Designing an antibody Fv against the ribosomal silencing factor RsfS

The target was RsfS from Actinomycetota, a protein that associates with the large ribosomal subunit and keeps the small subunit from joining it. All structures here were modeled, so every effect on binding should be read as a prediction rather than a measurement.

The target sequence was: MTETPMSEPESPKGGTGDPNTDLEASMAAAASAAAESKGALEIVVLDVSTTLGICDYFVIATATNMPMAKAITDEVERVLTENFERKPRSVEGATERRWTLMDYGDIVVHVFMSEDRDYYRIERLFADAPTLDWRSLVPTSD

The starting Fv was: VH: QVQLKESGPGLVAPSQSLSITCTVSGFSLTDYFVNWVRQPPGKGLEWLGMIRTSGSTYYNSALKSRLSISKDNSKSQVFLKMNSLHTDDTARYYCARNEGPGMDYWGQGTTLTVSS VL: DIQMTQSPASLSASVGETVTITCRASGNIVNELAWYQQKQGKSPQLLVYYLFLLADGVPSRFSGSGSGTQYSLKINSLQPEDFGSYYCQHGGSHSSTFGGGTKLEIK

Computed backbone of the complex, before any changes:
């Protein structure tokens, strides 16, 4: 699939393109699509680059049960390894999977159990952060 | 504008039951979870339990058999009940609102003394 | 349940010094860590939550860090108003545990 706005991305600042900026958005979108393919709900990608410095995006997804949370986590890891040659620097919370955090440095993937998403309220912490339209960055078959 | 205020009996005899009410304002109990925490004199904080927006409750496993938390959303009140009191239950009792894993607003606390 | 072991139990330091208070969790925890300050006779006040985020109005001389089972609160350039007790907390979605506390005395 050829590129959309991402093949010649607009520079985030200064009028020049930055392949690393495009790469992080593409990784976040791929992680989101991977999560969706395993049934994840309420998928949101937040642009946290101005708030957190070295981390550009949070991918936030919801699982309704522990096997689904594992399937989402495994698929995200598979997709980012195979398509971007990236492995997480750490994966936390995998034992109980109520909040699983996959830290890639420049993006962080959060998988919450549905009953606990309101407890963590992570979107509210970054209510001013723009959302990324991740679906627009995922190639379609048609 | 967010406030929590505990009210309780002050002094209770051993083997009796405690009831403490947390009255909240500035937020809705359908939007936020509320915790109970106690602090014996000169000692640290001990989490007792929480009640979720749904009404589901979770308790400190060491105290679970003696604790009950409930709420009335329409009255903006959360209730703590503790049975079979003993002198070690003497403490200041707080209610506190969650902001994620942190408790961002606390009541002033109410002191319970368990003494014959 | 996760157990939180906080150290030291008490600490004396001078104004202008930097101090570090630590907590060890009995198992890996996600960024479900908070720190509180409690001045004598007052309710606890949230300092740090989500491991490293400062609560509103908390000076930047406070910082939280850690991973896995080891967590720290650092206070740079101590001020007289920083004395009091400090507590870490694991704030799990189904249970919570406080550390034993650290009493910080300023000389």
């Amino acid at each position: 699939m050829t590129e959309t706005p991402m093949s010649e991305p607009e520079s985030p600042k200064g009028g020049t393109g930055d392949p690393n900026t495009d790469l992080e958005a593409s990784m976040a979108a791929a992680a989101s699509a991977a999560a969706e393919s395993k049934g994840a709900l309420e998928i949101v990608v937040l642009d946290v680059s101005t708030t957190l410095g070295i981390c550009d995006y949070f991918v936030i997804a919801t699982a309704t049960n522990m096997p689904m949370a594992k399937a989402i986590t495994d698929e995200v890891e598979r997709v980012l390894t195979e398509n971007f040659e990236r492995k997480p620097r750490s994966v936390e919370g995998a034992t109980e999977r109520r909040w699983t955090l996959m830290d890639y440095g420049d993006i962080v993937v959060h998988v919450f159990m549905s009953e606990d998403r309101d407890y963590y309220r992570i979107e509210r912490l970054f209510a001013d952060a723009p959302t990324l339209d991740w679906r627009s960055l995922v190639p379609t078959s048609d | 504008q967010v406030q929590l205020k505990e009210s309780g009996p002050g002094l209770v005899a051993p083997s009796q039951s405690l009831s403490i009410t947390c009255t909240v304002s500035g937020f809705s109990l359908t939007d936020y979870f509320v915790n109970w925490v106690r602090q014996p004199p000169g000692k640290g904080l001990e989490w007792l339990g929480m009640i979720r927006t749904s009404g589901s409750t979770y308790y400190n496993s060491a105290l679970k058999s003696r604790l009950s938390i409930s709420k009335d959303n329409s009255k903006s009140q959360v209730f703590l009940k503790m049975n079979s009191l003993h002198t070690d239950d003497t403490a200041r009792y707080y209610c506190a609102r969650n902001e994620g894993p942190g408790m961002d607003y606390w009541g002033q606390g109410t002191t319970l003394t368990v003494s014959s | 349940d996760i157990q939180m072991t906080q150290s030291p139990a008490s600490l004396s330091a001078s104004v202008g010094e930097t101090v570090t208070i630590t907590c060890r969790a009995s198992g890996n925890i996600v960024n479900e860590l908070a720190w509180y300050q409690q001045k004598q006779g007052k309710s606890p006040q949230l300092l740090v939550y989500y491991l490293f985020l400062l609560a509103d109005g908390v000076p930047s001389r406070f910082s939280g860090s850690g991973s896995g089972t080891q967590y720290s609160l650092k206070i740079n350039s101590l001020q007289p108003e920083d004395f009091g007790s400090y507590y870490c907390q694991h704030g799990g979605s189904h249970s919570s545990t406080f550390g034993g506390g650290t009493k910080l005395e300023i000389k």

Residues are numbered sequentially along each chain, not by an antibody numbering scheme. The site on the target combined a strand surface bearing E92, W99 and L101 with a largely helical stretch from E115 to L125. In the starting model, light CDR-L1 lay against the strand surface, CDR-L2 reached target W99, Y120 and L125, and CDR-L3 met target R98, D116, Y119 and Y120. The heavy chain ran along the helical stretch, pairing heavy R52 with target D116 and heavy E99 with target R124. Each variant was made from the best design so far and compared with it.

The first variant, light V30L, was predicted to be neutral. The valine, in CDR-L1, had packed against target E92, W99 and L101. Leucine kept E92 and W99 but exchanged L101 for G93 and A94. The longer side chain apparently shifted the contact without improving it, and valine stayed.

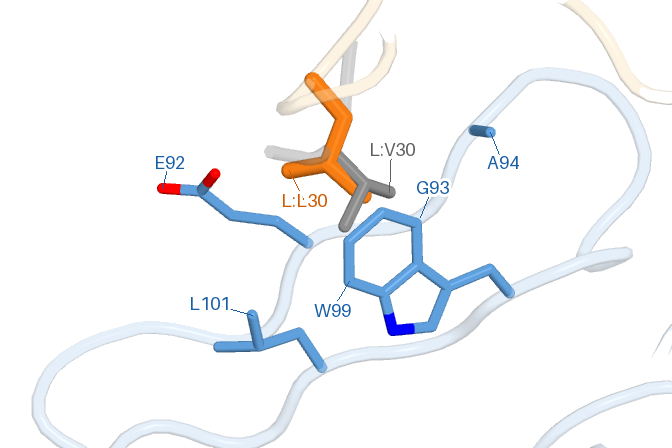
Light V30L is shown near target E92, G93, A94, W99 and L101, with the old side chain gray, the new one orange and target residues blue. Each close-up shows one of several predicted models, with close polar atoms joined by dashes; a bond that most other predictions lack is treated as absent in the text.

Light Y50G was predicted to diminish binding. This CDR-L2 tyrosine had packed against target W99, Y120 and L125 and hydrogen-bonded to the backbone of Y120. With glycine, the complex could not be modeled with confidence. A large ring spanning both parts of the site was probably an important anchor, and it was retained.

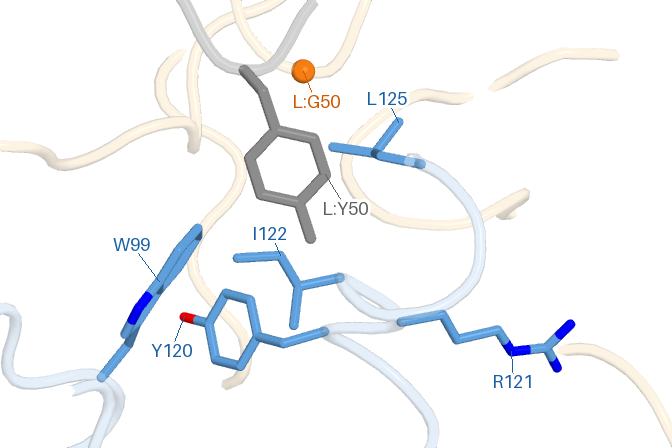
Light Y50G is shown with target W99, Y120 and L125.

Heavy F33H, in CDR-H1, was superior by the score. Histidine packed against target Y119 just as phenylalanine had, and across the interface light S93 gained a backbone hydrogen bond to target Y120. The smaller, more polar ring may have let the two chains settle better around these tyrosines. This became the best design so far.

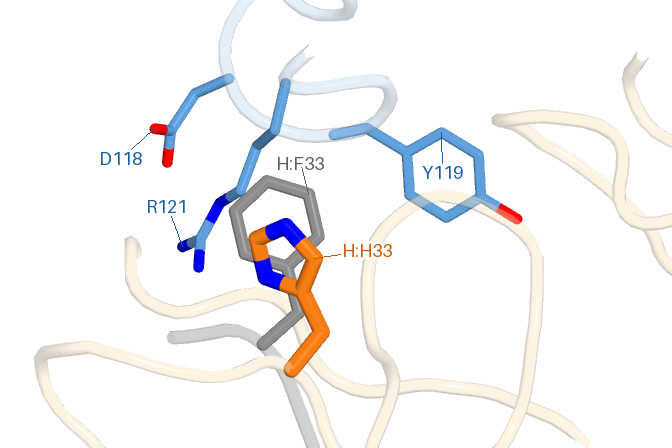
Heavy F33H is shown beside target D118, Y119 and R121.

The replacement light S93P was predicted to be deleterious. In CDR-L3, serine had packed against target D116, Y119 and Y120 and formed hydrogen bonds to D116 and Y120. Proline kept the packing and added target R98, but it has neither a hydroxyl nor a backbone NH, and both bonds disappeared. That loss probably outweighed the extra contact, and the variant was set aside.

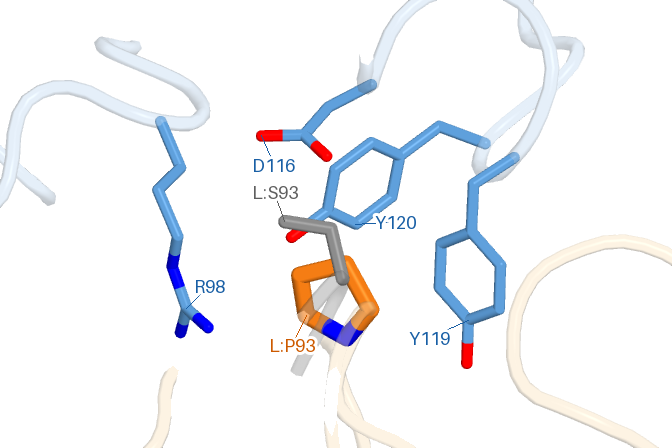
Light S93P is shown with target R98, D116, Y119 and Y120.

Heavy R52M + N98Y + E99D was predicted to diminish binding sharply. Heavy R52, in CDR-H2, had supplied a salt bridge to target D116, a hydrogen bond to the E115 backbone and packing against Y119. In CDR-H3, heavy N98 and E99 had only grazed target Y119 and R124, respectively. The variant gave no reliable complex and was dropped. Methionine removed a charge and tyrosine added bulk, but the damage could not be assigned to any one replacement.

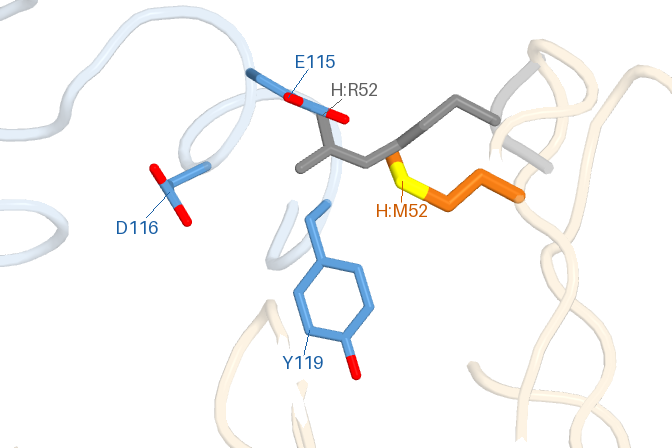
Heavy R52M is shown with target E115, D116 and Y119.

Heavy E99D + light N28R + light S93Y was far inferior by the score. Heavy E99 and light N28, in CDR-L1, had made only marginal contact with target R124 and T95, whereas light S93 sat closely against target D116, Y119 and Y120. No convincing binding mode emerged. A tyrosine may have crowded that tight spot, although the shortened heavy-chain acid, shared with the previous variant, was also a suspect. None of the three was kept.

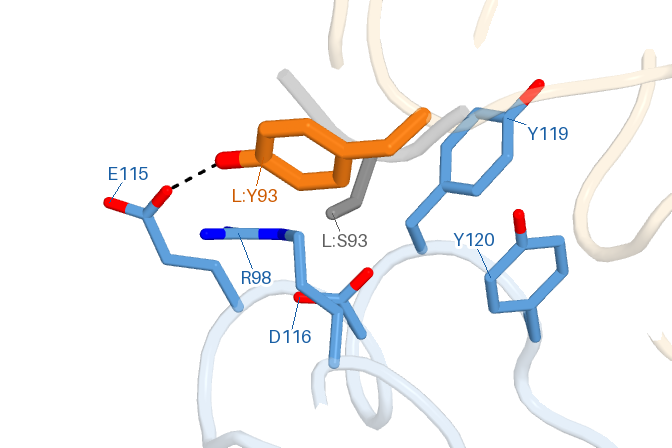
Light S93Y is shown among target R98, E115, D116, Y119 and Y120.

Light N31S + L51T was predicted to be deleterious. Serine at light 31, in CDR-L1, still packed against target W99, as asparagine had, and neither residue at light 51, in CDR-L2, touched the target consistently. The contacts did not explain the decline, and the pair was discarded.

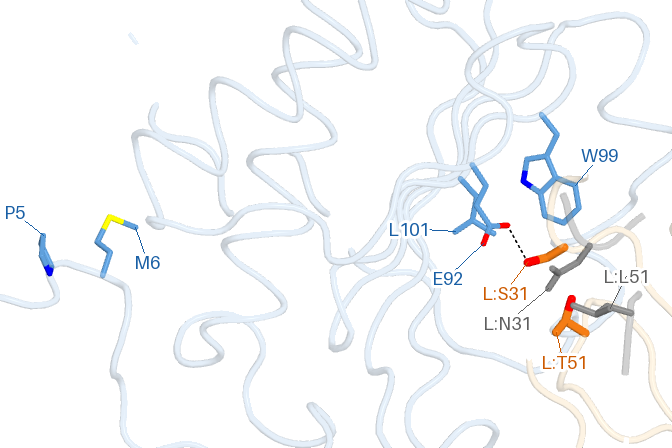
Light N31S + L51T is shown with target residues including E92, W99 and L101.

For heavy R52W, the prediction was essentially no change. Tryptophan packed against target E115 and Y119 but gave up the arginine's salt bridge and hydrogen bond. Heavy H33 and N98 gained hydrogen bonds to target Y119, while light E32 and G91 lost theirs to target Y120 and Y119, and light S93 no longer packed against target D116. Gains and losses seemed to cancel, suggesting that a positive charge was not essential here. Arginine remained in place.

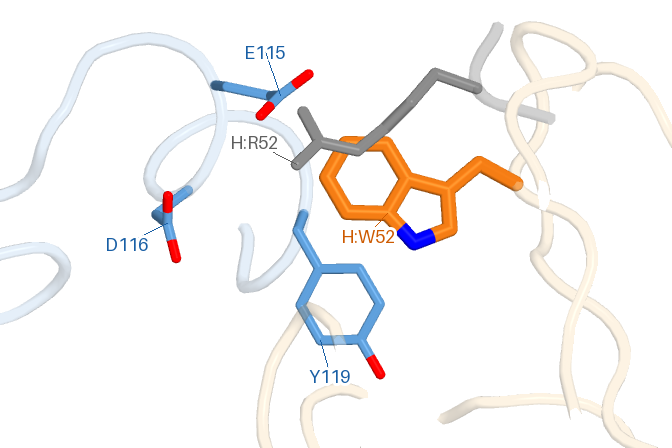
Heavy R52W is shown with target E115, D116 and Y119.

The combination heavy Y58L + light V30N + light L53Y was predicted to be strongly deleterious. Heavy Y58, in CDR-H2, had no consistent target contact, and light L53, in CDR-L2, had just brushed target L125. Light V30 had rested on target E92, W99 and L101, a largely nonpolar surface that might suit a polar amide poorly. With no dependable model and three simultaneous changes, that explanation stayed tentative. The variant was not carried forward.

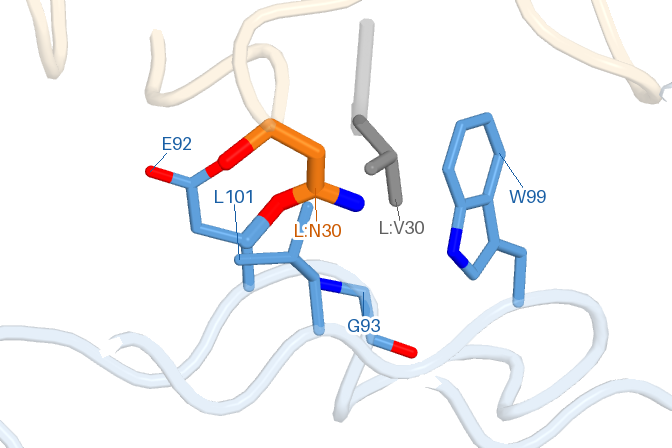
Light V30N is shown with target E92, G93, W99 and L101.

Light V30Y + E32L ranked far below the best design so far. Light E32, also in CDR-L1, had packed against target Y120 and hydrogen-bonded to it. Leucine could not make that bond, and tyrosine put a large ring where valine had fitted against target W99 and L101. The Fv could no longer be placed confidently. Crowding was a plausible cause, but the two replacements were not separated, and neither was kept.

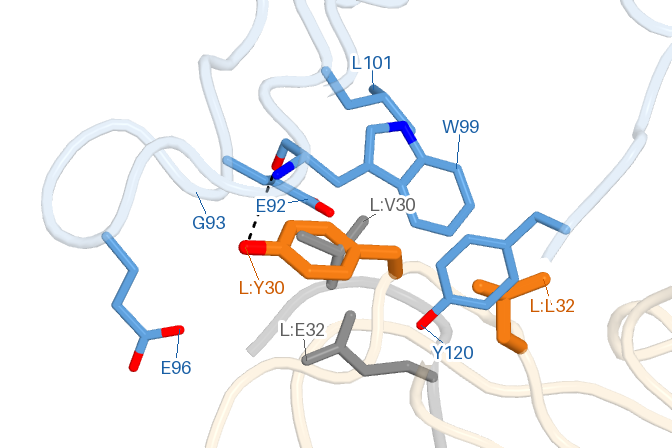
Light V30Y + E32L is shown with target E92, W99, L101 and Y120.

Light N31R + S93P was predicted to boost binding. Where asparagine had touched only target W99, arginine packed against W99 and L101 and formed salt bridges with E92 and D103. Its long aliphatic stem and charged tip suited a hydrophobic patch bordered by acids. Proline again traded the serine's hydrogen bonds for contact with target R98. Because light S93P alone had been deleterious in the same background, the gain most likely came from the arginine. Both replacements entered the best design so far.

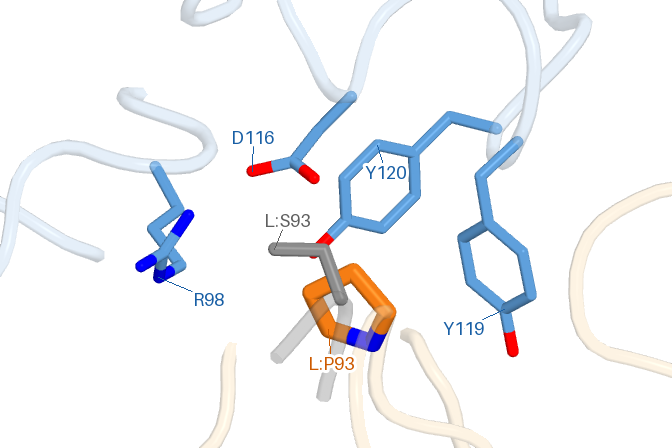
Light S93P is shown against target R98, D116, Y119 and Y120.

Light A55G was predicted to be neutral. Neither alanine nor glycine at this CDR-L2 position made a lasting contact with the target, so removing the methyl group had little to disturb at the interface. Alanine was retained.

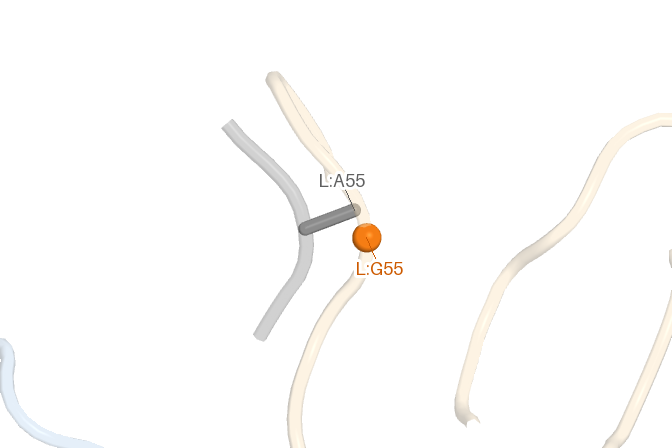
Light A55G is shown with no target residue close enough to be drawn.

Light R31L was inferior by the score. Leucine preserved the packing against target W99 and L101 but lost the salt bridges to E92 and D103, and heavy P101 lost its contact with target Y120. Hydrophobic contact alone thus seemed to provide only part of the arginine's benefit, with the rest probably coming from its charge. Arginine stayed.

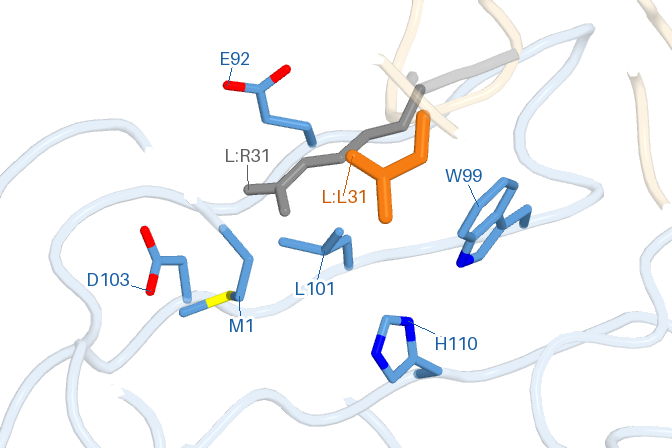
Light R31L is shown with target E92, W99, L101, D103 and H110.

The replacement light L53V was predicted to be beneficial. Leucine had by now only skimmed target L52 and F126, whereas valine packed against target L125. The compact, branched side chain may have fitted this hydrophobic edge more snugly. Although heavy P101 lost its packing against target Y120, the variant became the best design so far.

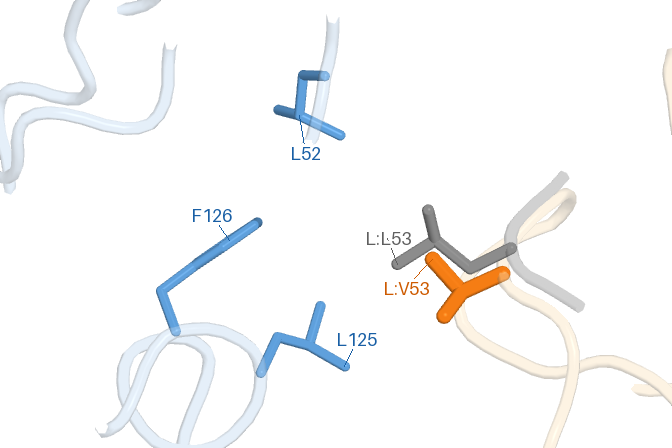
Light L53V is shown near target L52, L125 and F126.

Heavy Y32F + heavy E99L + light E32A was superior by the score. Heavy F32, in CDR-H1, still packed against target R124 but lacked the tyrosine's hydrogen bond. Heavy E99, which in the preceding model formed a salt bridge with target R124, gave way to a leucine packed against target L125. Light A32 kept contact with target Y120 without the glutamate's hydrogen bond.

The surroundings adjusted as well. The heavy D31 backbone gained a hydrogen bond to target R124, heavy H33 gained one to the target Y119 backbone, and heavy R52 moved its salt bridge from target D116 to E115. Heavy P101 lost contact with target Y119, and light R31 lost its bridge to target E92. Burying carboxylates is costly, so removing two near nonpolar target residues may have repaid the lost polar bonds. No single replacement could be credited, and all three were carried forward.

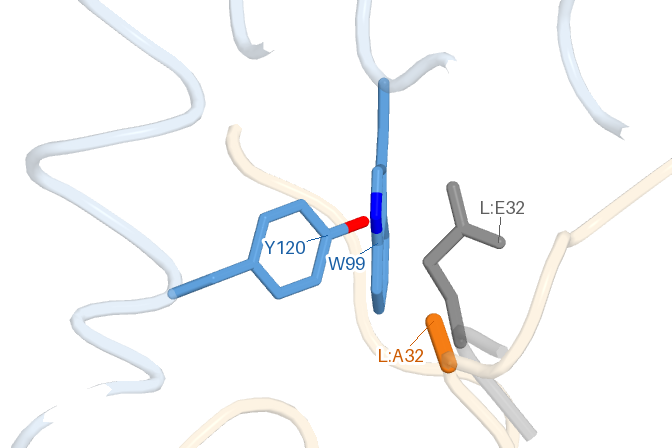
Light E32A is shown with target W99 and Y120.

Light Y49M, a framework replacement, was predicted to diminish binding. Methionine packed against target L125 as tyrosine had, but its neighbors shifted. Light R31 regained the salt bridge to target E92 while losing contact with W99. Light Y50 recovered a hydrogen bond to the target Y120 backbone and ceded its contact with target F58 to light L51. Heavy H33 lost its bond to the target Y119 backbone. The rigid ring may have supported the nearby loops better than a flexible chain, and it was kept.

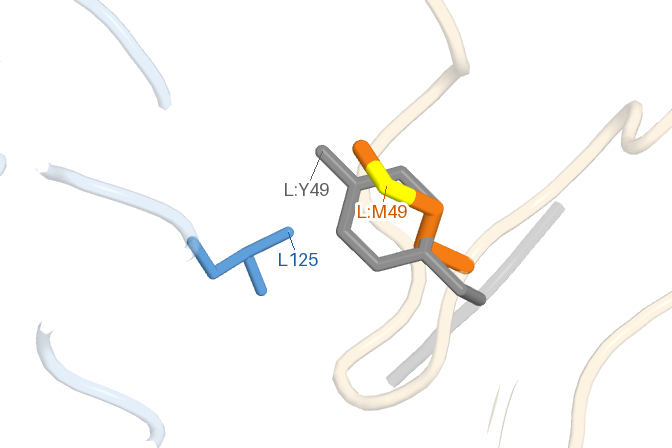
Light Y49M is shown beside target L125.

Light V30G + R31Y + A32Q was predicted to be strongly deleterious. These three CDR-L1 positions had together covered target E92, W99, L101 and Y120 and supplied the salt bridge to D103. Glycine removed a packing side chain, tyrosine removed the positive charge, and glutamine put a larger polar group at the position facing target Y120. No trustworthy complex was obtained, so their separate effects were unknown, and the variant was rejected.

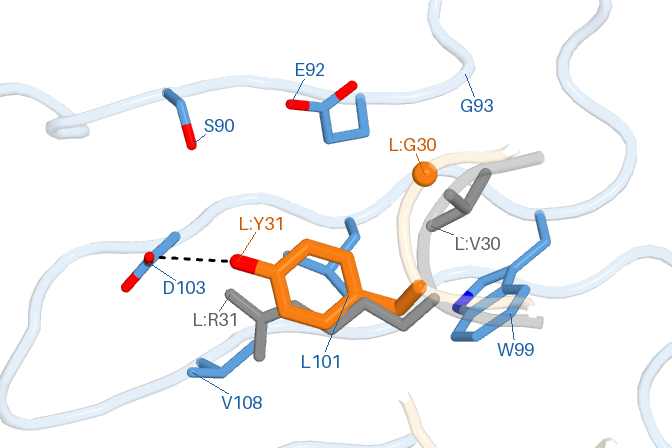
Light R31Y + V30G is shown with target residues including E92, W99, L101 and D103.

The best design overall carried heavy Y32F + F33H + E99L and light N31R + E32A + L53V + S93P. It was far superior to the starting design by the score, and its interface was predicted with confidence.

Its sequence was: VH: QVQLKESGPGLVAPSQSLSITCTVSGFSLTDFHVNWVRQPPGKGLEWLGMIRTSGSTYYNSALKSRLSISKDNSKSQVFLKMNSLHTDDTARYYCARNLGPGMDYWGQGTTLTVSS VL: DIQMTQSPASLSASVGETVTITCRASGNIVRALAWYQQKQGKSPQLLVYYLFVLADGVPSRFSGSGSGTQYSLKINSLQPEDFGSYYCQHGGPHSSTFGGGTKLEIK

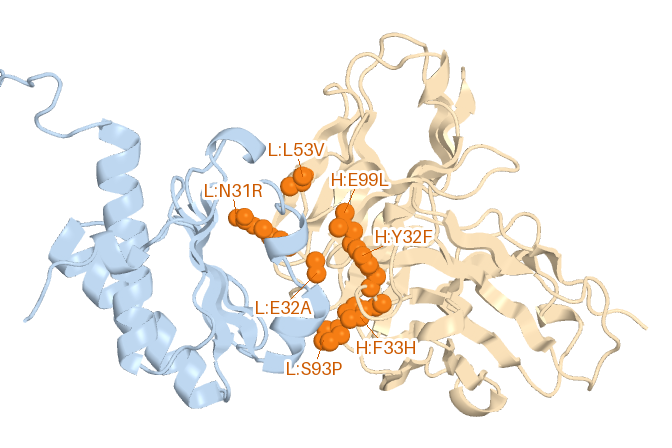
The final complex is shown with the target pale blue, the binder pale orange and the side chains that differ from the start as orange spheres.

On the target's strand surface, the predictions favored covering W99 and L101 while pairing with a neighboring acid. Arginine at light 31 did both, ending with a salt bridge to target D103, and valine or leucine served at light 30. Tyrosines were preferred at light 49, against target L125, and at light 50, which in the final model packed against target F58, W99 and L125 and hydrogen-bonded to H110. Valine at light 53 finished against target F126.

Around target Y119 and Y120, the predictions favored histidine at heavy 33, while the backbones of light G91 and G92 supplied hydrogen bonds. Heavy 52 accepted arginine, finally paired with target E115 and D118, or tryptophan. Nonpolar residues at heavy 32, heavy 99 and light 32 were favored as a set, and proline at light 93 was supported only alongside light R31. The changes to avoid were removing either light-chain tyrosine, taking the charge from light 31, and making combined replacements that put glycine, asparagine or tyrosine at light 30 or aspartate at heavy 99.